Biochemist: The site on this DUF493 domain-containing protein from Verrucomicrobiota puts greasy strand residues beside serines and positively charged side chains. How does a binder cover the first kind without leaving the others short of polar partners? We have a 63-residue minibinder to consider.

Target: MSEDKSIESFKSALNDNHDWPCPYTFKFIVPVDSAQEVLSHFDVAPICERPSKSGRFISYTLEMTVTSAEHVLSLYGRVSHIKGVITL

Starting binder: MSEKEKQEVLRMLRKLYDTVVSIAVSMIRNNKGLSEKEKAQEIEDAHFIADLAQEMAEDILNQ

Structure prediction before any mutation:
């Protein structure tokens, strides 16, 4: 499936499963060196932070009110280019 | 998607992640450029990442 078709399928699933605006939960795995840059894209503090035992990675969980599927995608897009960040 | 279908997808993903981690662990253990401390850190991080990837998939399927 092309990247564009995957994005449209994701948008369709988001729209099918949510009544916007609504709370939405983001989870990221980030290298510690990228953590501040990732968090700078969100105006809320994480509700959960789980560092790896090595201290080299952190899992962040954030919950925020999101206004559209495009809003979700834009947030993923802003952090997906940051070095070492893992999104699904 | 039914709850049964969600659980089957998650089970398949868990098997995939476990396989990838096993391969990564083998490669780490055979890496002569790493100290034993570094090997332990890399192995812990591989497990951390795989476990969190499973959690992210579960969140997406349930959200």
């Amino acid at each position: 499936m092309s990247e564009d078709k995957s994005i449209e399928s994701f948008k369709s699933a988001l729209n099918d499963n949510h009544d916007w605006p609504c709370p939405y939960t983001f989870k990221f795995i980030v290298p510690v060196d990228s953590a501040q840059e990732v968090l700078s894209h969100f105006d809320v503090a994480p509700i959960c932070e789980r560092p790896s035992k090595s201290g080299r990675f952190i899992s962040y969980t954030l919950e925020m009110t999101v206004t559209s599927a495009e809003h979700v995608l834009s947030l993923y897009g802003r952090v997906s280019h940051i070095k070492g960040v893992i999104t699904l | 998607m039914s709850e049964k279908e969600k659980q089957e997808v998650l089970r398949m993903l868990r098997k995939l992640y476990d396989t990838v981690v096993s391969i990564a662990v083998s490669m780490i253990r055979n890496n002569k450029g790493l100290s034993e401390k570094e090997k332990a850190q890399e192995i812990e991080d591989a497990h951390f990442i795989a476990d969190l990837a499973q959690e992210m998939a579960e969140d997406i399927l349930n959200q």

Structural biologist: Every structure and binding effect here, however believable, is computed rather than measured. We compare each mutant with the parent, meaning the best design so far.

Biochemist: Take Q41->I/F48->H, in binder helix 2. Q41 rests against target S54, and F48 against target R50, P51, S52 and F57. Does the pair leave binding unchanged?

Structural biologist: No, predicted binding drops sharply, and the mutant has no reliable placement on the target. Losing the phenyl ring's packing or the polar glutamine could matter, but their effects can't be separated.

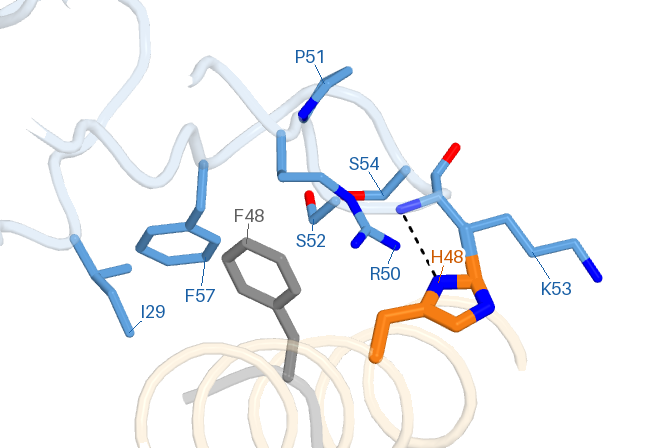
Binder F48->H near target R50, P51, S52 and F57, with the old side chain gray, the new one orange and target residues blue. These views use one predicted model apiece and draw its polar contacts as dashes; some don't hold up in repeat predictions, and the text doesn't count them.

Biochemist: Binder D45 hydrogen-bonds to target S52 and S54, forms a salt bridge with R56 and touches F57. Binder A53 grazes target I29 and L88. What is expected of D45->W/A53->W?

Structural biologist: Binding is likely much impaired, with no dependable bound arrangement. Tryptophan cannot reproduce a carboxylate's polar network, and it may also crowd position 53. Either could be responsible.

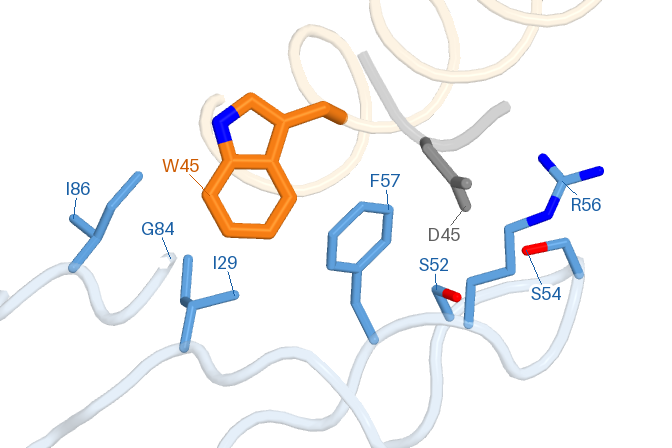
Binder D45->W near target S52, S54, R56 and F57.

Biochemist: Is binding preserved with A53->I alone, at that light contact with target I29 and L88?

Structural biologist: No, it's predicted to be reduced. The new contacts are uncertain, but a branched side chain may need more room than the alanine position offers.

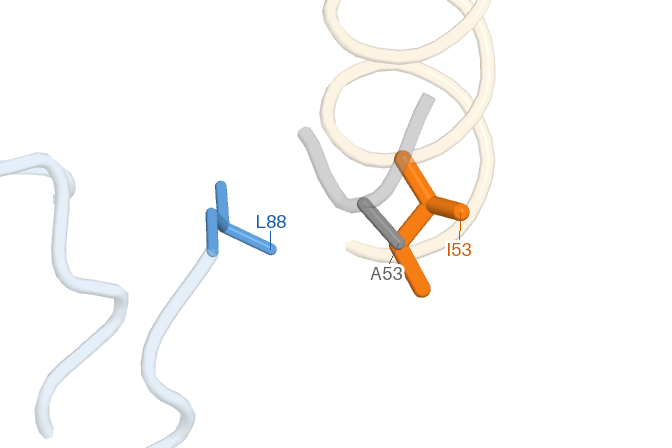
Binder A53->I beside target L88.

Biochemist: Binder H47, also in helix 2, makes no consistent contact with the target. Does H47->Y leave binding unchanged?

Structural biologist: Yes, predicted binding is about the same. Tyrosine finds no lasting partner either, which probably explains why exchanging the rings matters so little. The parent keeps histidine.

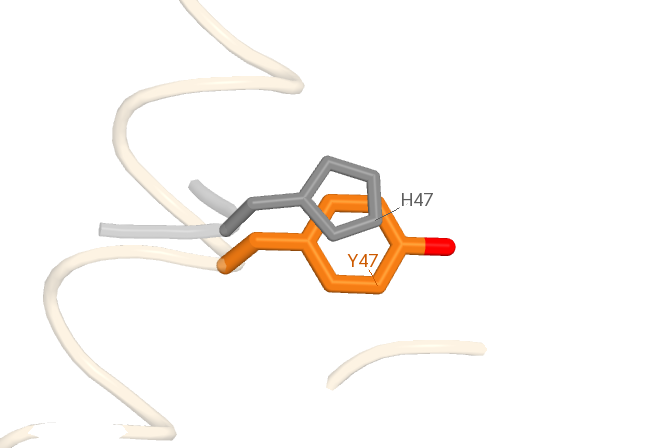
Binder H47->Y, with no target residue close enough to draw.

Biochemist: Q63, in the binder's terminal loop, lies against target Y24 and T25. It hydrogen-bonds to the T25 backbone and has a backbone hydrogen bond with target H18. How should Q63->S compare with the parent?

Structural biologist: Binding is likely impaired, and the complex can't be modelled with confidence. Serine is still polar, but may be too short to reproduce glutamine's packing and hydrogen bonding.

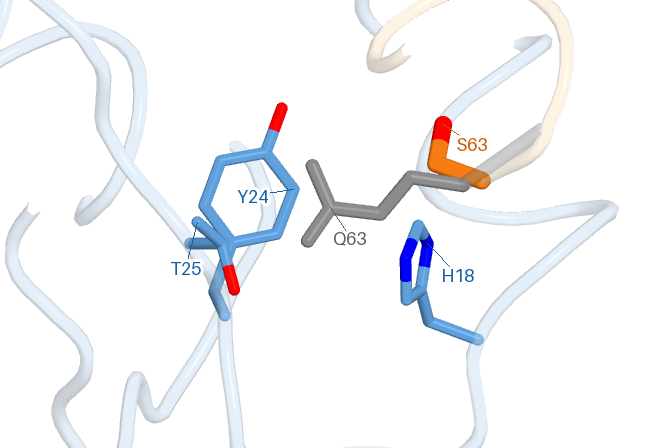
Binder Q63->S, overlaid on the parent's pose, near target H18, Y24 and T25.

Biochemist: Back to binder D45, which engages target S52, S54 and R56, and binder F48, which covers target P51 and F57. Is binding preserved in D45->Q/F48->E?

Structural biologist: No, it's expected to weaken, and no clear pose emerges. Glutamine removes the charge that pairs with target R56, while glutamate replaces an aromatic surface with a flexible acid. Neither substitution can be blamed individually.

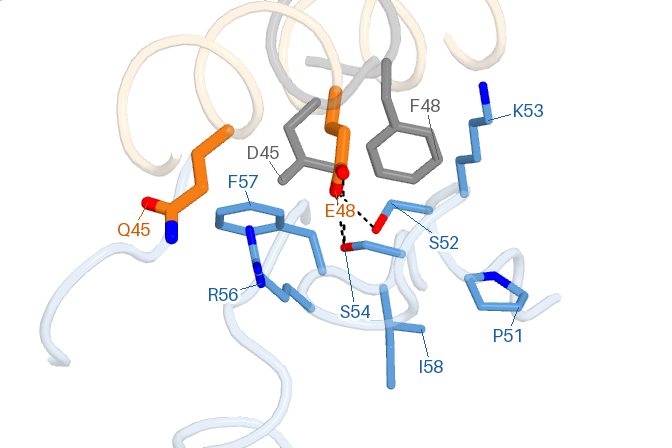
Binder D45->Q/F48->E near target P51, S52, S54, R56 and F57.

Biochemist: E42, in binder helix 2, forms a salt bridge with target R56. Does E42->P leave binding unchanged?

Structural biologist: No, computed binding falls steeply, leaving no trustworthy contacts to inspect. Proline has neither the charge nor a backbone amide hydrogen, so it may disturb the helix as well as remove the bridge.

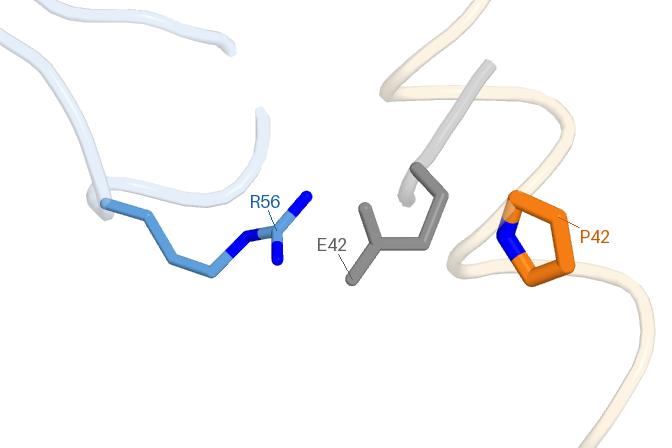
Binder E42->P beside target R56.

Biochemist: Nearby, binder E44 leans on target K53. What is the expected outcome of E44->D?

Structural biologist: Likely improved binding, and this mutant becomes the parent. Aspartate keeps the negative charge on a side chain one methylene shorter, and only brushes target K53. The contacts don't explain the gain.

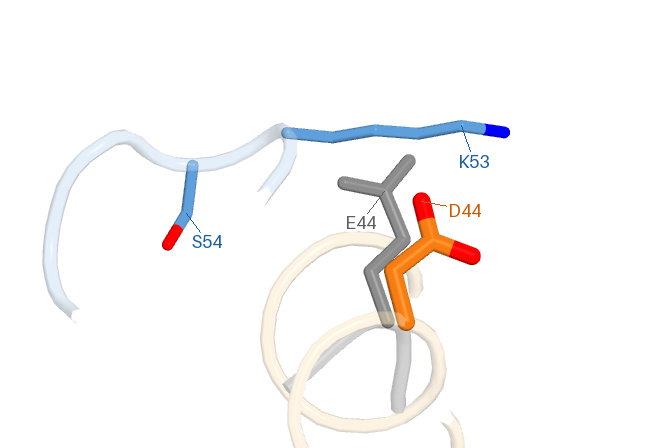
Binder E44->D near target K53 and S54.

Biochemist: In this parent, binder F48 sits against target P51, S52 and F57. Is binding preserved with F48->D?

Structural biologist: Preserved and improved, in the prediction, so D48 is carried forward with D44. It hydrogen-bonds to target S52 and S54 and to the backbone of K53 and S54, while still touching F57. A short carboxylate seems to suit this loop, whose hydroxyls and backbone amides can donate hydrogen bonds.

The binder also shifts. Its D44 gains a salt bridge with target R56 as its E42 loses one, and its L52 reaches target R50 and S52. Binder D45 loses its hydrogen bond to target S54, and binder E55 leaves target K27. The earlier glutamate at 48 is longer and comes with D45->Q, so that mutant doesn't test charge alone.

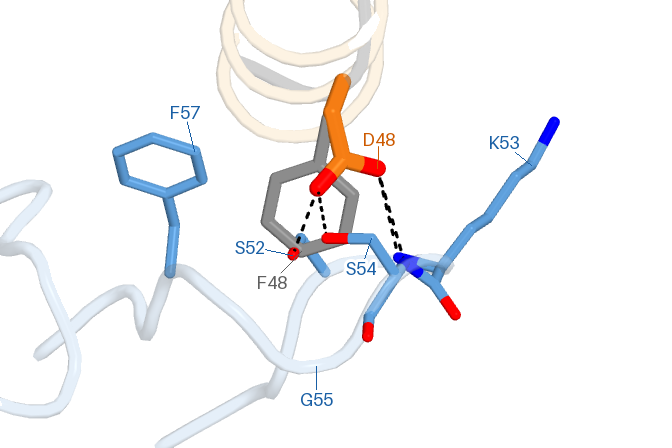
Binder F48->D, with the old binder overlaid on the new pose, near target S52, K53, S54 and F57.

Biochemist: Binder L52 now nestles among target I29, R50, S52, F57, I58 and S59. Does L52->V leave binding unchanged?

Structural biologist: No, modelled binding goes down. Valine retains only target I29 and S52. It is still hydrophobic, but apparently lacks the reach to cover this stretch of sheet, so leucine stays.

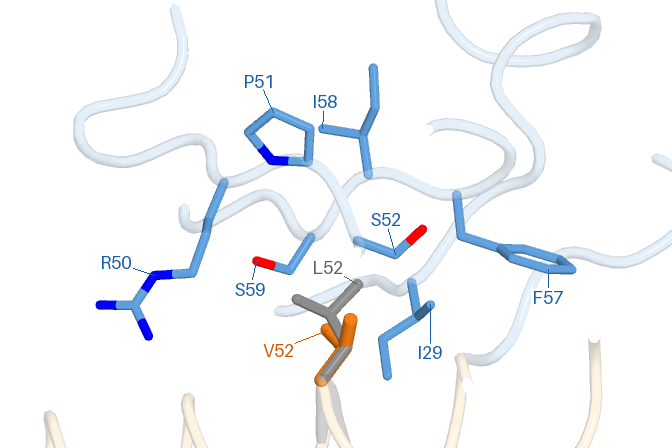
Binder L52->V among target I29, R50, S52, F57, I58 and S59.

Biochemist: A helical turn along, binder E55 lies against target R50 and forms a salt bridge with it. What do you expect from E55->D?

Structural biologist: Binding is likely comparable to the parent's. Aspartate keeps both the packing and the bridge, suggesting that the flexible arginine accommodates either length. E55 is retained.

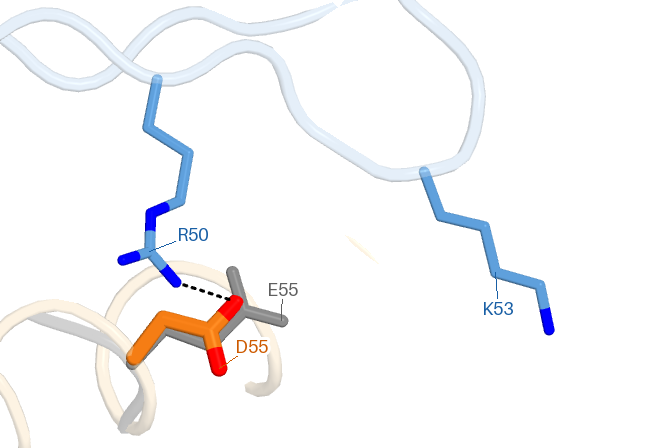
Binder E55->D near target R50 and K53.

Biochemist: Binder I49 touches target F57 and I86, while binder L52 covers the patch around target I29, F57 and S59. Is binding preserved in I49->D/L52->W?

Structural biologist: It's predicted to improve, and both substitutions enter the parent. Binder D49 hydrogen-bonds to target S52 and S54, forms a salt bridge with R56 and touches F57. Binder W52 spreads over target I29, P51, S52, F57, I58 and S59.

The pose moves again, bringing in helix 1: binder L16 and T19 meet target I86, and binder V20 meets target F57. Binder D44 and D45 give up their bridges to target R56, and D45 also leaves target F57. An acid at the loop and a broad ring on the sheet plausibly complement each other, but this comparison can't divide the credit.

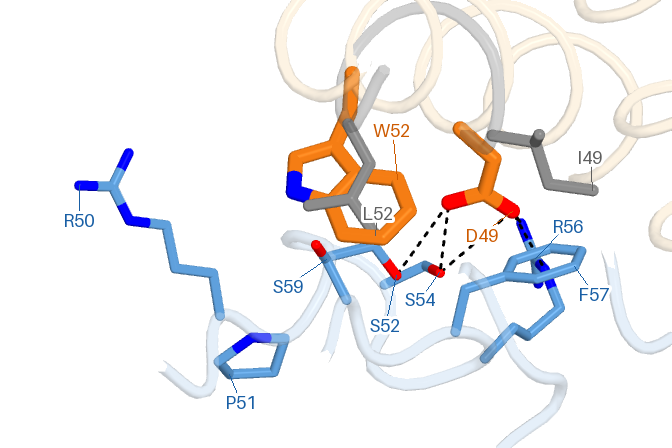
Binder I49->D/L52->W near target P51, S52, S54, R56, F57 and S59.

Biochemist: Suppose we keep W52 but reverse the substitution facing target S52, S54, R56 and F57. Does D49->I leave binding unchanged?

Structural biologist: No, predicted binding is far weaker, with no convincing placement. That isolates D49 as important alongside W52, probably because isoleucine can't supply its hydrogen bonds or charge. Earlier parents accommodate I49, but they have L52 and sit differently.

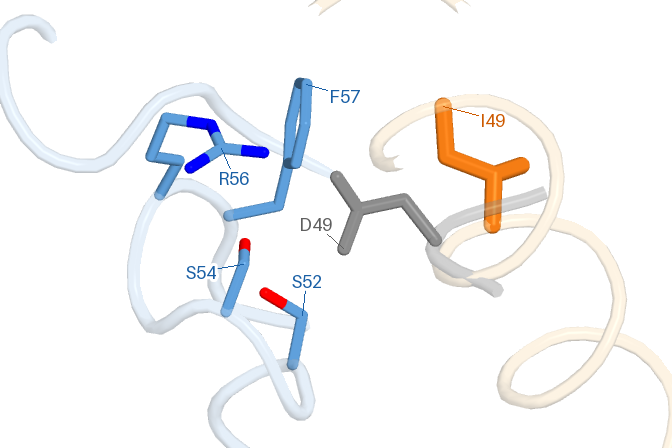
Binder D49->I near target S52, S54, R56 and F57.

Biochemist: In the current pose, binder D48 has no persistent target contact. How is D48->F expected to compare with the parent?

Structural biologist: Binding is likely much impaired, and the bound geometry is unresolved. Direct contacts don't account for that. The acid might contribute a longer-range attraction to the basic loop, or phenylalanine might disfavor this pose, but both ideas are conjecture.

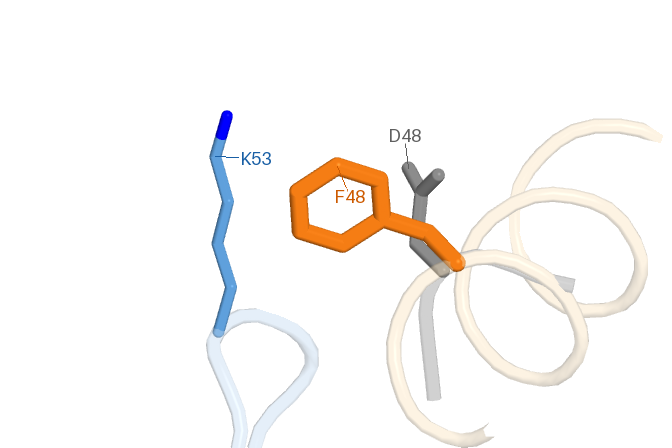
Binder D48->F, overlaid on the parent's pose, beside target K53.

Biochemist: Binder A53 now just skims target I29. Is binding preserved with A53->I in this setting?

Structural biologist: No, it's predicted to be greatly reduced, without a reliable model of the complex. Isoleucine fares poorly in both backgrounds, which suggests that a small residue here lets the helix settle against its neighbors.

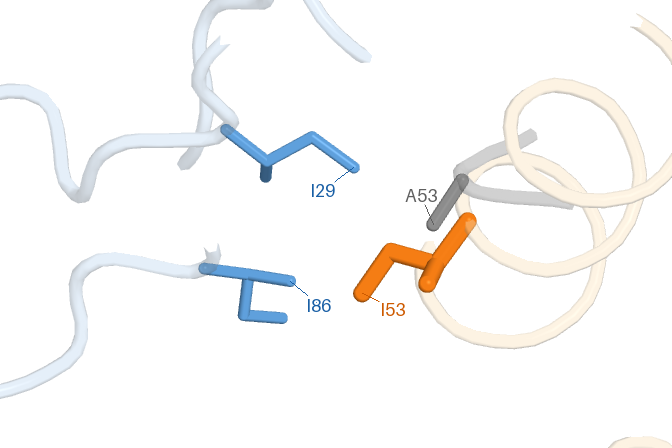
Binder A53->I near target I29 and I86.

Biochemist: Binder W52 lies across target I29, P51, S52, F57, I58 and S59. Does W52->V leave binding unchanged?

Structural biologist: No, computed binding falls a long way. Valine's contacts can't be assigned this time, but the result agrees with L52->V: this position seems to need a side chain large enough to span the sheet surface.

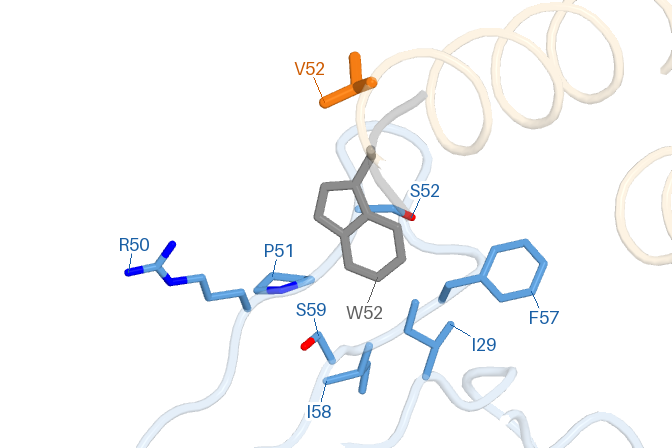
Binder W52->V, overlaid on the parent's pose, among target I29, P51, S52, F57, I58 and S59.

Biochemist: In binder helix 1, I23 rests on target F57 and G84. What is the expected outcome of I23->K?

Structural biologist: Likely much weaker binding, with no well-defined pose. Lysine would put a charge into a largely nonpolar contact, probably giving up water without gaining a partner. The parent keeps isoleucine.

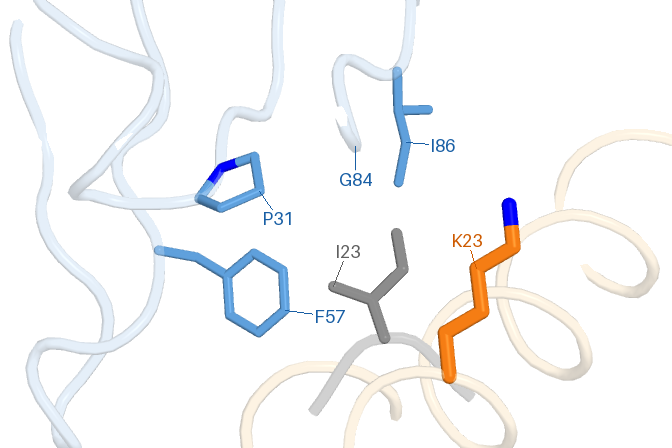
Binder I23->K, overlaid on the parent's pose, near target P31, F57, G84 and I86.

Biochemist: Which design comes out best overall?

Structural biologist: The one carrying E44->D/F48->D/I49->D/L52->W. Its predicted binding is far better than the starting binder's, and its interface is modelled with confidence.

Final binder: MSEKEKQEVLRMLRKLYDTVVSIAVSMIRNNKGLSEKEKAQEIDDAHDDADWAQEMAEDILNQ

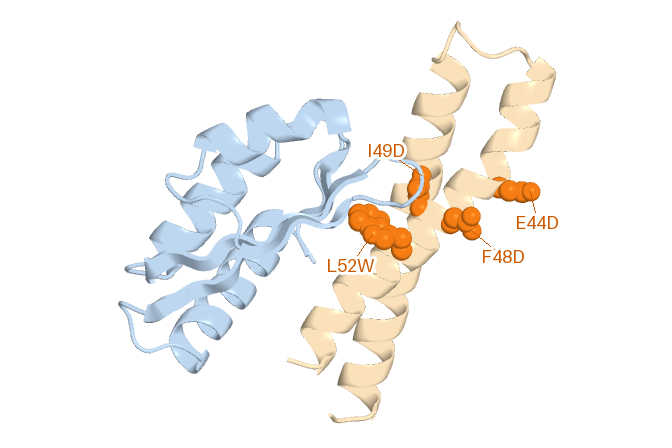
The whole final complex, with the target pale blue, the binder pale orange and side chains that differ from the start as orange spheres.

Biochemist: So what does this target want from a binder?

Structural biologist: The predictions favor a short acid at binder position 49, serving target S52, S54 and R56, next to a large hydrophobic residue at binder position 52, where tryptophan covers the sheet around target I29 and F57. Acids flank this center in the final model, with binder E42 paired to target R56 and binder D59 to target R50. Aspartate is also favored at binder positions 44 and 48, although the final contacts don't show why.

Mostly nonpolar packing completes the modelled interface. Binder L16, T19, V20, I23 and A24 cover target F57, G84, I86 and L88, while binder M27 and I28 lie along target R56. Binder M56 meets target I29, and binder I60 meets target K27 and L88. Binder position 47 tolerates tyrosine and position 55 either acid, at least in earlier poses.

In the final arrangement, the predictions favor keeping binder A53 small and avoiding valine at 52, lysine at 23 or a return to the original hydrophobic residues at 48 and 49. Results in the starting design also argue against proline at 42 and serine at 63.